Mutating an antibody Fv against a DUF2794 domain-containing protein

The target is a DUF2794 domain-containing protein from Hyphomicrobiales.

Target sequence: MLGKSAPSKFKEDRPFAKPEAAALELLRIYRKFIDECKYGDPFTQVGITNAEFIYRRGGSVAEYSAGRDYGIAKGWFEIFGGGTRVRILPAGEEALGTI

Starting Fv, numbered sequentially along each chain: VH: QVQLQESGPGLVKPSETLSLTCTVSGGSMNNKDDYWTWIRQSPGKGLEWIGHITYNGKTNYNPSLKSRLTISIDTSKTQFSLKLSSVTAADTAIYYCVRVSYDSMEEIWGQGTMVTVSS VL: DIQMTQSPSSLSASVGDRVTITCQASQDIQLMLNWYQQKPGKAPKLLIYDASHLSTGVPSRFSGSGSGTDFTFTISSLQPEDIATYFCQHSSASLSAFGGGTKVEIK

Folding the sequences together gives this model.
Amino acid sequence: MLGKSAPSKFKEDRPFAKPEAAALELLRIYRKFIDECKYGDPFTQVGITNAEFIYRRGGSVAEYSAGRDYGIAKGWFEIFGGGTRVRILPAGEEALGTI
Amino acid sequence: QVQLQESGPGLVKPSETLSLTCTVSGGSMNNKDDYWTWIRQSPGKGLEWIGHITYNGKTNYNPSLKSRLTISIDTSKTQFSLKLSSVTAADTAIYYCVRVSYDSMEEIWGQGTMVTVSS
Amino acid sequence: DIQMTQSPSSLSASVGDRVTITCQASQDIQLMLNWYQQKPGKAPKLLIYDASHLSTGVPSRFSGSGSGTDFTFTISSLQPEDIATYFCQHSSASLSAFGGGTKVEIK
């Protein structure tokens, strides 16, 4: 792998294109923000975690929406507080343990 | 609809225990995202968060008060309470009970009750 | 421990003026910042939560912005009924602290 190859000009890799991949990345983000909250809050805010996914991890809005819906359907996390809060559910904690 | 009412003695002697009860009417205390909160406001000071309790008895306390503070809940009576031991004149304040809801992002405040610490 | 530093401690303005109040947290509090209005003899009233979200029934002349450590509360056009003391608050499920307040008066 010492040689250089030109970037593919026909297709860009989209690591979150599949809903499950986006949902797993959202789970990692939620875990990170909950763990980094020094106050011990058992949930985090949708607004700051959306910004992390879209602006810092290279996800798109469409990928966020699909991942969110997938994760909710799997019972990995739930959104509450009128759409402002998210918490990880037991199935999501289990999913985090396998990645 | 949901209403909160503080009750307890308005006058407490120094070194004794301040004890207040908040009675909740028109609703239940069963929601895991409701935080049953005590806040006070002293003359010449602003507002001070005292602490809160959730339906399952978990508490968080203001570190400056923690050593003297107990908050308790009785969901069957729809009440929660505050005990603050070893009071001084610095504990003279209006005490509010508040339901802070992370489910609705709403707050319901009691009317407040004045507690004076004096001999 | 989180300390909230609110500025100014008081201000006077004319009806129709834009009023700005600032609040600084001693550490990153993300969006966990509320604004309250308190009139004499009354309990505080929540105006804004999560730094910028208006509570139900709050007039649109009130607004908030900021994240992290620096937050701003604005009254776009001061009305006579806006005479009050305003407080910022860091509010989390585990810890909370209030700013020292800003008394707003009419010139």
């Amino acid at each position: 792998m010492l040689g250089k190859s030109a970037p593919s000009k026909f297709k860009e890799d989209r690591p979150f294109a599949k809903p499950e991949a986006a949902a797993l990345e959202l789970l990692r983000i939620y875990r990170k923000f909950i763990d980094e909250c020094k106050y011990g809050d058992p949930f985090t805010q949708v607004g700051i975690t959306n910004a992390e996914f879209i602006y810092r991890r290279g996800g798109s809005v469409a990928e966020y929406s699909a991942g969110r819906d997938y994760g909710i359907a799997k019972g990995w996390f739930e959104i509450f507080g009128g759409g402002t809060r998210v918490r990880i559910l037991p199935a999501g904690e289990e999913a985090l343990g396998t990645i | 609809q949901v209403q909160l009412q503080e009750s307890g003695p308005g006058l407490v002697k120094p070194s004794e225990t301040l004890s207040l009860t908040c009675t909740v009417s028109g609703g239940s205390m069963n929601n895991k995202d409701d935080y049953w909160t005590w806040i006070r406001q002293s003359p010449g000071k602003g507002l001070e968060w005292i602490g809160h309790i959730t339906y399952n008895g978990k508490t968080n306390y203001n570190p400056s008060l923690k050593s003297r503070l107990t908050i308790s809940i009785d969901t069957s009576k729809t009440q929660f309470s505050l005990k603050l031991s070893s009071v001084t004149a610095a504990d003279t304040a209006i005490y509010y009970c508040v339901r802070v809801s992370y489910d609705s992002m709403e707050e319901i405040w009691g009317q407040g009750t004045m507690v004076t610490v004096s001999s | 421990d989180i300390q909230m530093t609110q500025s100014p401690s008081s201000l006077s303005a004319s009806v129709g003026d834009r009023v700005t109040i600032t609040c600084q947290a001693s550490q990153d509090i993300q969006l966990m910042l509320n604004w309250y209005q308190q009139k004499p003899g009354k309990a505080p009233k929540l105006l804004i939560y999560d730094a910028s979200h208006l509570s139900t029934g709050v007039p649109s002349r009130f607004s908030g912005s900021g994240s992290g450590t620096d937050f701003t509360f604005t009254i776009s056009s001061l009305q006579p009924e806006d005479i009050a003391t305003y407080f910022c608050q860091h509010s989390s499920a585990s810890l909370s602290a209030f700013g020292g307040g800003t008394k707003v008066e009419i010139k």

All structures here are predicted, and the binding outcomes were computed from their interfaces rather than measured.

1. The first trial was light Leu31Phe/His90Tyr/Ser94Tyr. Leu31, in CDR-L1, lay against target Ile48 and hydrogen-bonded through its backbone to target Gln45. In CDR-L3, His90 and Ser94 touched target Tyr39, and Ser94 hydrogen-bonded to target Tyr39 and Asp41. The predicted affinity trailed far behind that of the starting design. No reliable complex emerged. The aromatic rings may have crowded the site, but none could be blamed individually.

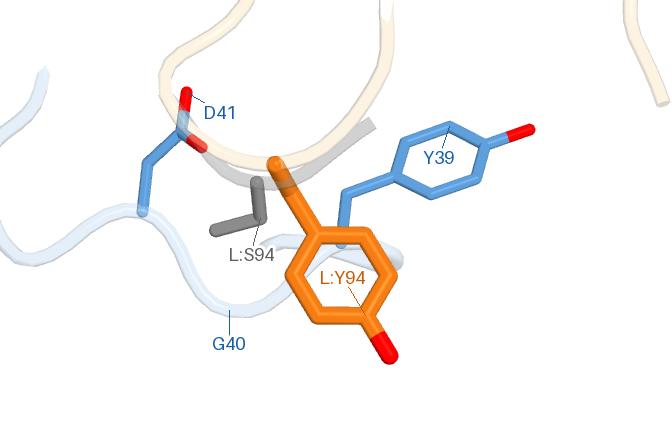
Light Ser94Tyr near target Tyr39, Gly40 and Asp41, with the old side chain gray, the new one orange and target residues blue. Only one of the repeated predictions is pictured each time, with dashes for its possible hydrogen bonds; some don't hold up in repeat predictions, and the text doesn't count them.

2. Next came heavy Tyr35Asp with light Asp28Glu/Ser92Trp. Heavy Tyr35 grazed target Pro42 and Phe43, light Asp28 had no lasting contact, and light Ser92 hydrogen-bonded to target Asp41. This binder was predicted to engage the target far less tightly than the start. Its placement was uncertain, though a bulky tryptophan replacing a small hydrogen-bonding residue was one plausible cause.

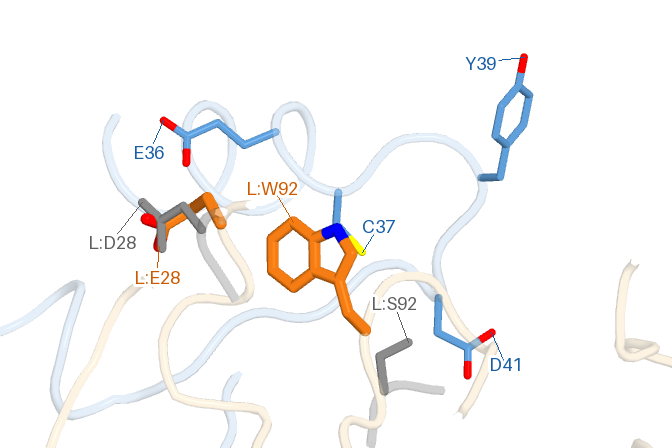
Light Ser92Trp and Asp28Glu with target Glu36, Cys37, Tyr39 and Asp41.

3. Light Ala93Lys changed a CDR-L3 residue that rested against target Asp41 and Phe43 and bonded to Asp41 through its backbone. Set against the start, its predicted binding was far inferior. The model could not place it convincingly. Lysine might seem a natural partner for aspartate, but its long side chain probably did not fit so close to this loop.

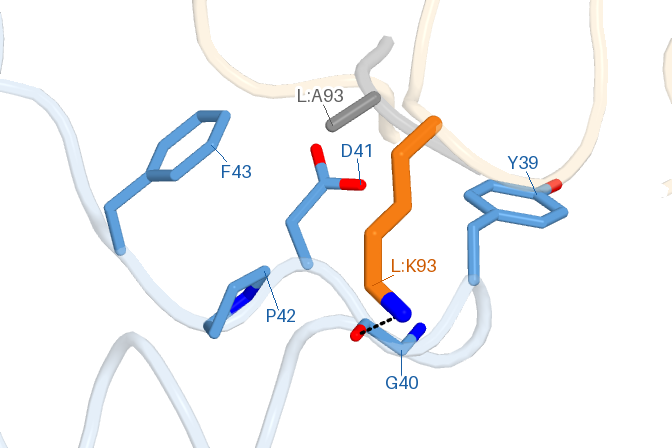
Light Ala93Lys beside the target loop from Tyr39 to Phe43.

4. Light Leu31Tyr/Ala93His altered the residues facing target Ile48 and Asp41, respectively. The complex was predicted to bind less tightly than the starting one. Both backbone hydrogen bonds survived, and Tyr31 added packing on target Gln45 and His93 on target Pro42. However, heavy-chain contacts with target Phe43 and Phe80 disappeared, as did the bond from light Asp50 to target Gln45. The larger side chains may have shifted the Fv.

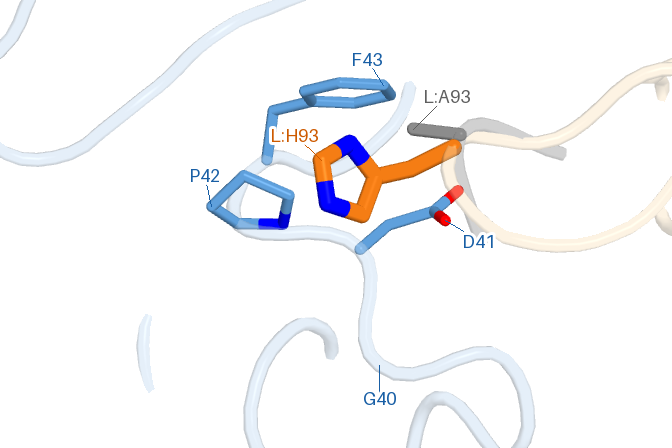
Light Ala93His with target Gly40, Asp41, Pro42 and Phe43.

5. Light His90Val put a smaller, nonpolar side chain where histidine touched target Tyr39. It was predicted to be about neutral for binding, and the start remained the best design so far. Val90 made no consistent contact, but light Met32 and Ser92 now met target Tyr39, perhaps compensating.

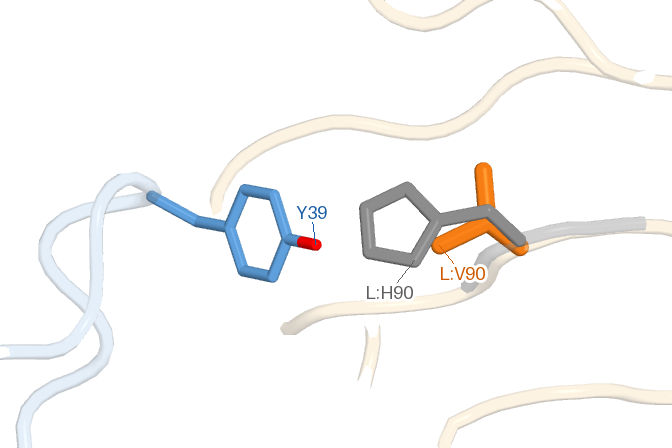
Light His90Val near target Tyr39.

6. This trial combined heavy Tyr102Glu with light Gln27Tyr/Ala93His. Heavy Tyr102, in CDR-H3, lay against target Phe43 and Arg85, light Gln27 brushed target Tyr39, and light Ala93 sat on target Asp41 and Phe43. The predicted affinity roughly equalled that of the start, which was retained. Glu102 formed a salt bridge with target Arg85, Tyr27 packed against target Lys38 and Tyr39, and His93 again reached target Pro42. Losses elsewhere, including the bond from light Ser92 to target Asp41, may have offset these gains.

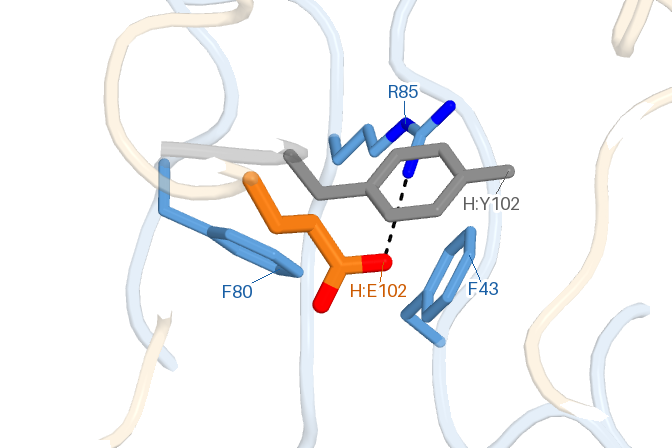
Heavy Tyr102Glu with target Phe43, Phe80 and Arg85.

7. Light Ala93Asn placed an amide at the position touching target Asp41 and Phe43. The binder was predicted to hold the target less tightly than the start. Asn93 kept the backbone bond but no longer packed on Asp41, and neighbouring light Ser94 lost its bond to the Asp41 backbone. Even a moderately larger residue apparently could disturb the fit.

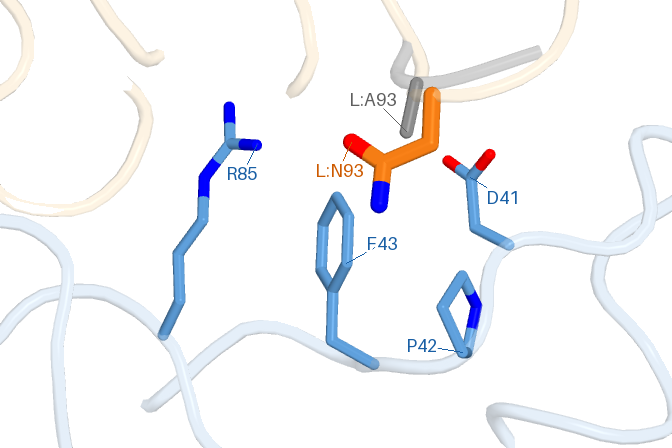
Light Ala93Asn with target Asp41, Pro42, Phe43 and Arg85.

8. Light Gln27Met replaced a CDR-L1 residue that only skimmed target Tyr39. Its predicted binding was essentially indistinguishable from that of the start, so it was not kept. Methionine did settle against the tyrosine, but extra packing at this seemingly peripheral spot appeared to be worth little.

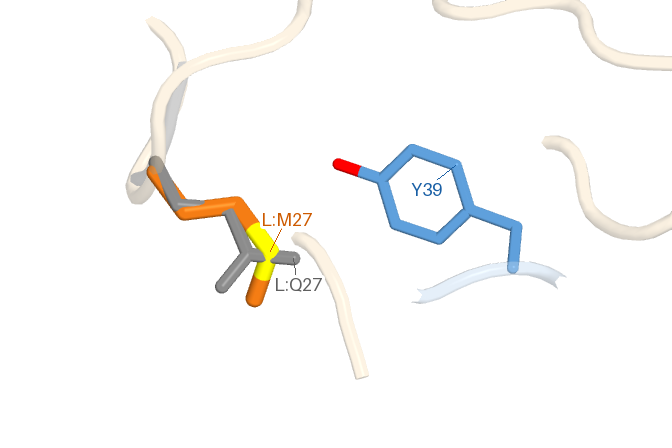
Light Gln27Met next to target Tyr39.

9. Heavy Met105Glu introduced a negative charge in CDR-H3, where methionine lay against target Gly81 and Arg85. The complex was predicted to bind more tightly than the starting one, making this the best design so far. Glu105 touched target Gly82, while new hydrogen bonds joined the heavy Tyr102 backbone to target Arg85 and light Tyr49 to the target Gly81 backbone. An acid plausibly suited the nearby arginine, although this model showed no salt bridge between them.

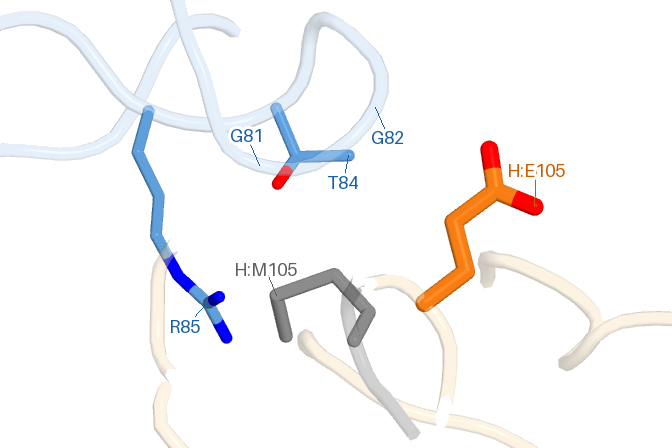
Heavy Met105Glu with target Gly81, Gly82, Thr84 and Arg85.

10. Heavy Tyr102Leu and light Gln30Tyr were added to that design. Tyr102 contacted target Phe43 and Arg85, and Gln30, in CDR-L1, touched target Ile48. The pair was predicted to be beneficial for binding, and both were carried forward. Leu102 kept the Phe43 contact and the backbone bond to Arg85. Tyr30 spread across target Cys37, Tyr39 and Ile48, and the light Asp28 backbone gained a bond to Tyr39. Broader hydrophobic packing was a likely reason, but the trial did not separate the mutations.

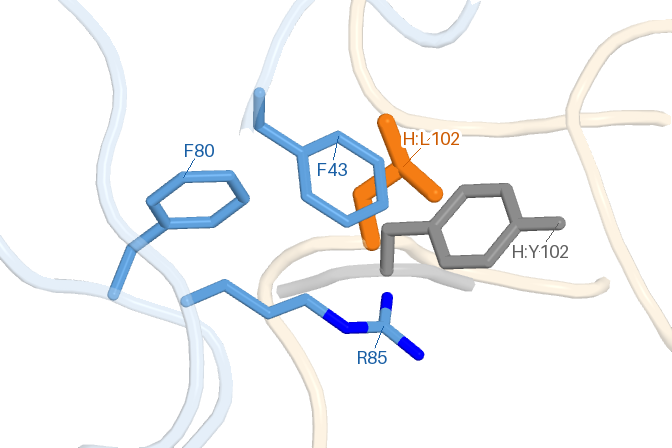
Heavy Tyr102Leu with target Phe43, Phe80 and Arg85.

11. Light Tyr30Trp enlarged the ring lying on target Cys37, Tyr39 and Ile48. The expected affinity trailed that of the best design so far. Trp30 still reached Cys37 and Ile48, but both it and light Ile29 lost touch with Tyr39. The indole probably fitted this patch less well, and it also lacked tyrosine's hydroxyl.

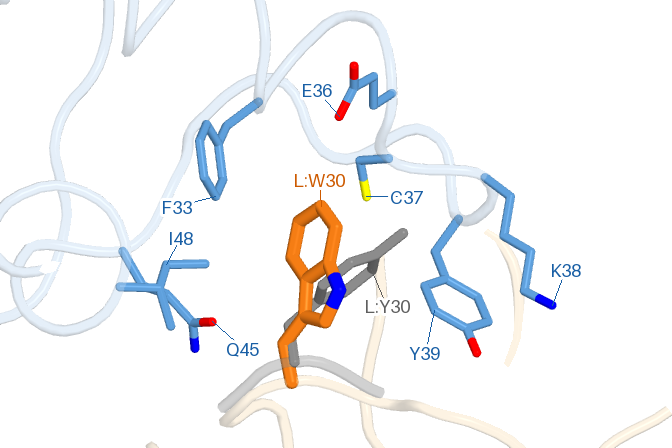
Light Tyr30Trp among target residues including Cys37, Lys38, Tyr39 and Ile48.

12. Heavy Asn56Ser/Glu107Arg came together with light Ala93Ser. The heavy residues, in CDR-H2 and CDR-H3, had no regular target contact, while Ala93 rested on target Asp41 and bonded to it through the backbone. This binder was predicted to engage the target more tightly than the best design so far and replaced it, with all three mutations kept. Ser93 added a side-chain hydrogen bond to Asp41 with very little extra bulk, which could explain the gain. Ser56 and Arg107 stayed off the target, but CDR-H3 contacts shifted toward target Gly81, so indirect effects remained possible.

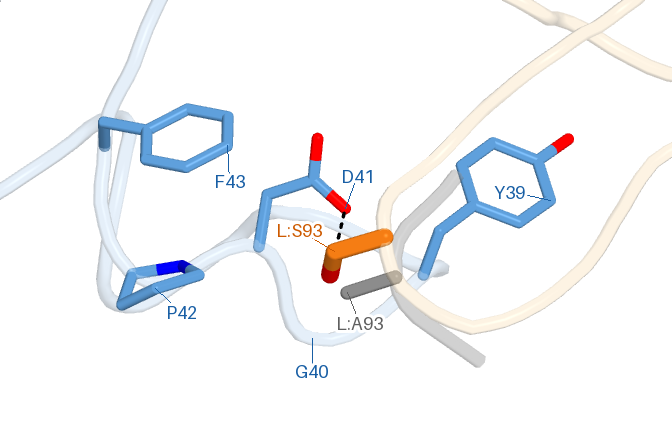
Light Ala93Ser beside the target loop from Tyr39 to Phe43.

13. Heavy Leu102Ile was tried with light Asp50Arg/Ser93Gly. Leu102 lay against target Phe43 and Arg85, Asp50 in CDR-L2 bonded to target Gln45 and touched target Thr84, and Ser93 bonded to target Asp41. Set against the best design so far, the variant's predicted binding was far inferior, and no dependable structure resulted. Arg50 may have been repelled by target Arg85, and glycine removed the serine hydroxyl, but the individual effects were unknown.

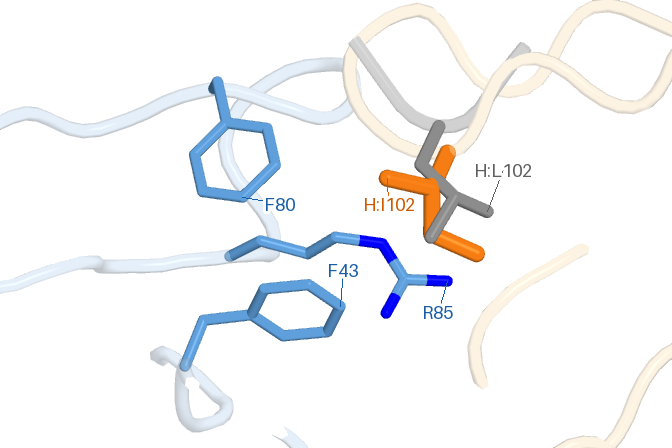
Heavy Leu102Ile, laid onto the earlier design's pose, with target Phe43, Phe80 and Arg85.

14. Heavy Asp33Phe/Leu102Asn was paired with light Ser94Asn. Asp33, in CDR-H1, formed a salt bridge with target Arg87, Leu102 packed against target Phe43 and Arg85, and Ser94 bonded to the target Tyr39 backbone. The complex was predicted to bind far less tightly than the best design so far. Its geometry was unresolved. Giving up a charge pair and a hydrophobic side chain together was a plausible cause, though Asn94 could also have contributed.

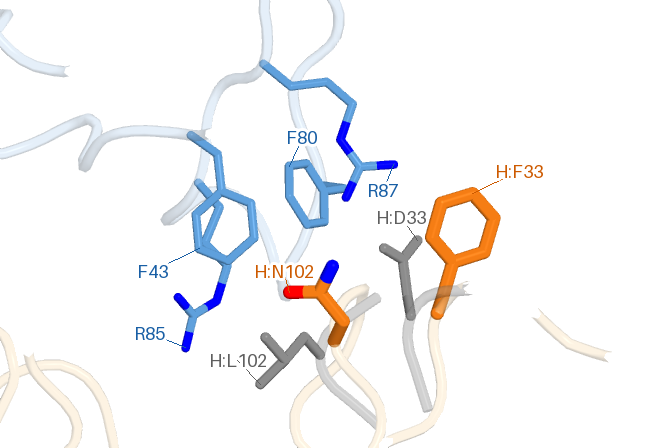
Heavy Leu102Asn and Asp33Phe, laid onto the earlier design's pose, with target Phe43, Phe80, Arg85 and Arg87.

15. Light His90Tyr, part of trial 1, was now tested alone at its position against target Tyr39. It was predicted to be detrimental to binding relative to the best design so far. Tyr90 still touched Tyr39, and the contacts did not explain the drop. Since valine had been tolerated earlier, space here may be limited.

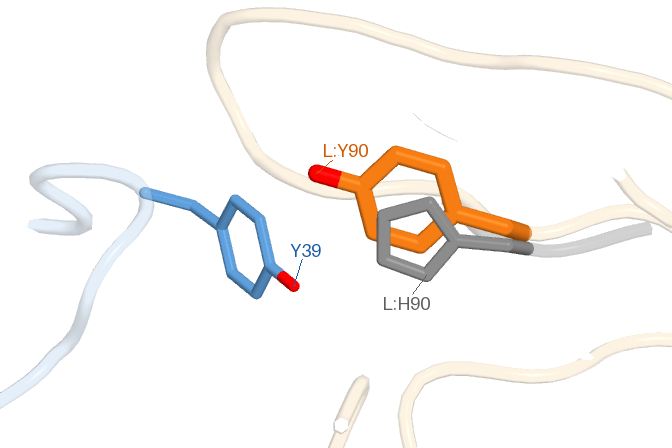
Light His90Tyr near target Tyr39.

16. Light Tyr30Phe removed only a hydroxyl. In the best design so far, Tyr30 covered target Cys37, Tyr39 and Ile48 and hydrogen-bonded to the target Lys38 backbone. The predicted affinity trailed that design's by a wide margin. Phe30 kept Tyr39 and Ile48 but lost Cys37 and the hydrogen bond, and light Gln27 lost its bond to Tyr39. The hydroxyl probably anchored the ring, which would also fit the tryptophan result.

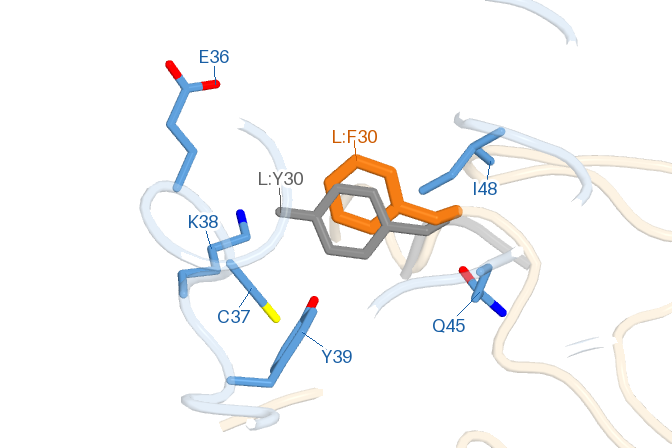
Light Tyr30Phe among target residues including Cys37, Lys38, Tyr39 and Ile48.

17. Heavy Leu102Gln made the side chain against target Phe43 and Arg85 polar. The binder was predicted to engage the target less tightly than the best design so far. Gln102 hydrogen-bonded to Arg85 but gave up packing on both residues, and heavy Glu105 lost the salt bridge it had by then formed with Arg85. A new bridge from heavy Asp103 to target Arg87 apparently did not compensate. Packing may matter more here than polarity alone, since Glu102 had kept Phe43 in the neutral trial 6.

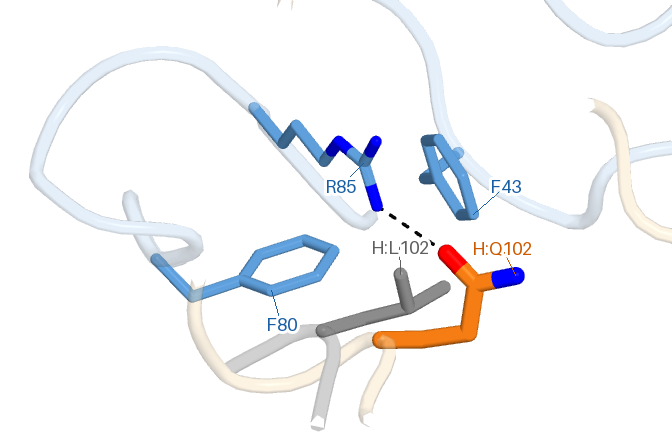
Heavy Leu102Gln with target Phe43, Phe80 and Arg85.

The overall best was the design from trial 12, carrying heavy Asn56Ser/Tyr102Leu/Met105Glu/Glu107Arg and light Gln30Tyr/Ala93Ser. It was predicted to bind far better than the start, with a confidently modelled interface.

Final sequence: VH: QVQLQESGPGLVKPSETLSLTCTVSGGSMNNKDDYWTWIRQSPGKGLEWIGHITYSGKTNYNPSLKSRLTISIDTSKTQFSLKLSSVTAADTAIYYCVRVSLDSEERIWGQGTMVTVSS VL: DIQMTQSPSSLSASVGDRVTITCQASQDIYLMLNWYQQKPGKAPKLLIYDASHLSTGVPSRFSGSGSGTDFTFTISSLQPEDIATYFCQHSSSSLSAFGGGTKVEIK

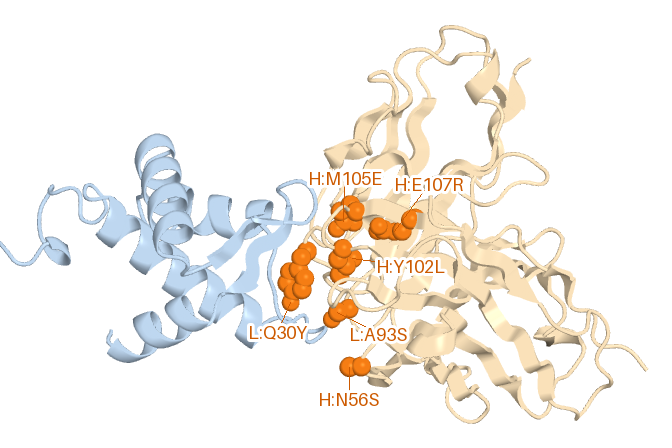
The whole final complex, with the target pale blue, the binder pale orange and side chains that differ from the start as orange spheres.

On the light chain, the predictions favor surrounding target Tyr39 and Asp41 with closely fitting side chains. Position 30 preferred tyrosine, whose ring covered target Cys37, Tyr39 and Ile48 while its hydroxyl reached the target Lys38 backbone. Position 93 favored a small residue, with serine able to bond to target Asp41, although its benefit was never isolated. Leu31, Asp50, Ser92 and Ser94 also carried the interface and are sensible to keep, though they were only changed in combinations.

On the heavy chain, the predictions favor a side chain at 102 that packs against target Phe43 and Arg85, as leucine did, with acids nearby: Glu105 for target Arg85 and Asp33 for target Arg87.

They argue against phenylalanine or tryptophan at light 30, lysine or asparagine at light 93, tyrosine at light 90 and glutamine at heavy 102. Extra packing at light 27 offered no clear predicted gain, and a new contact is best judged together with whatever it displaces.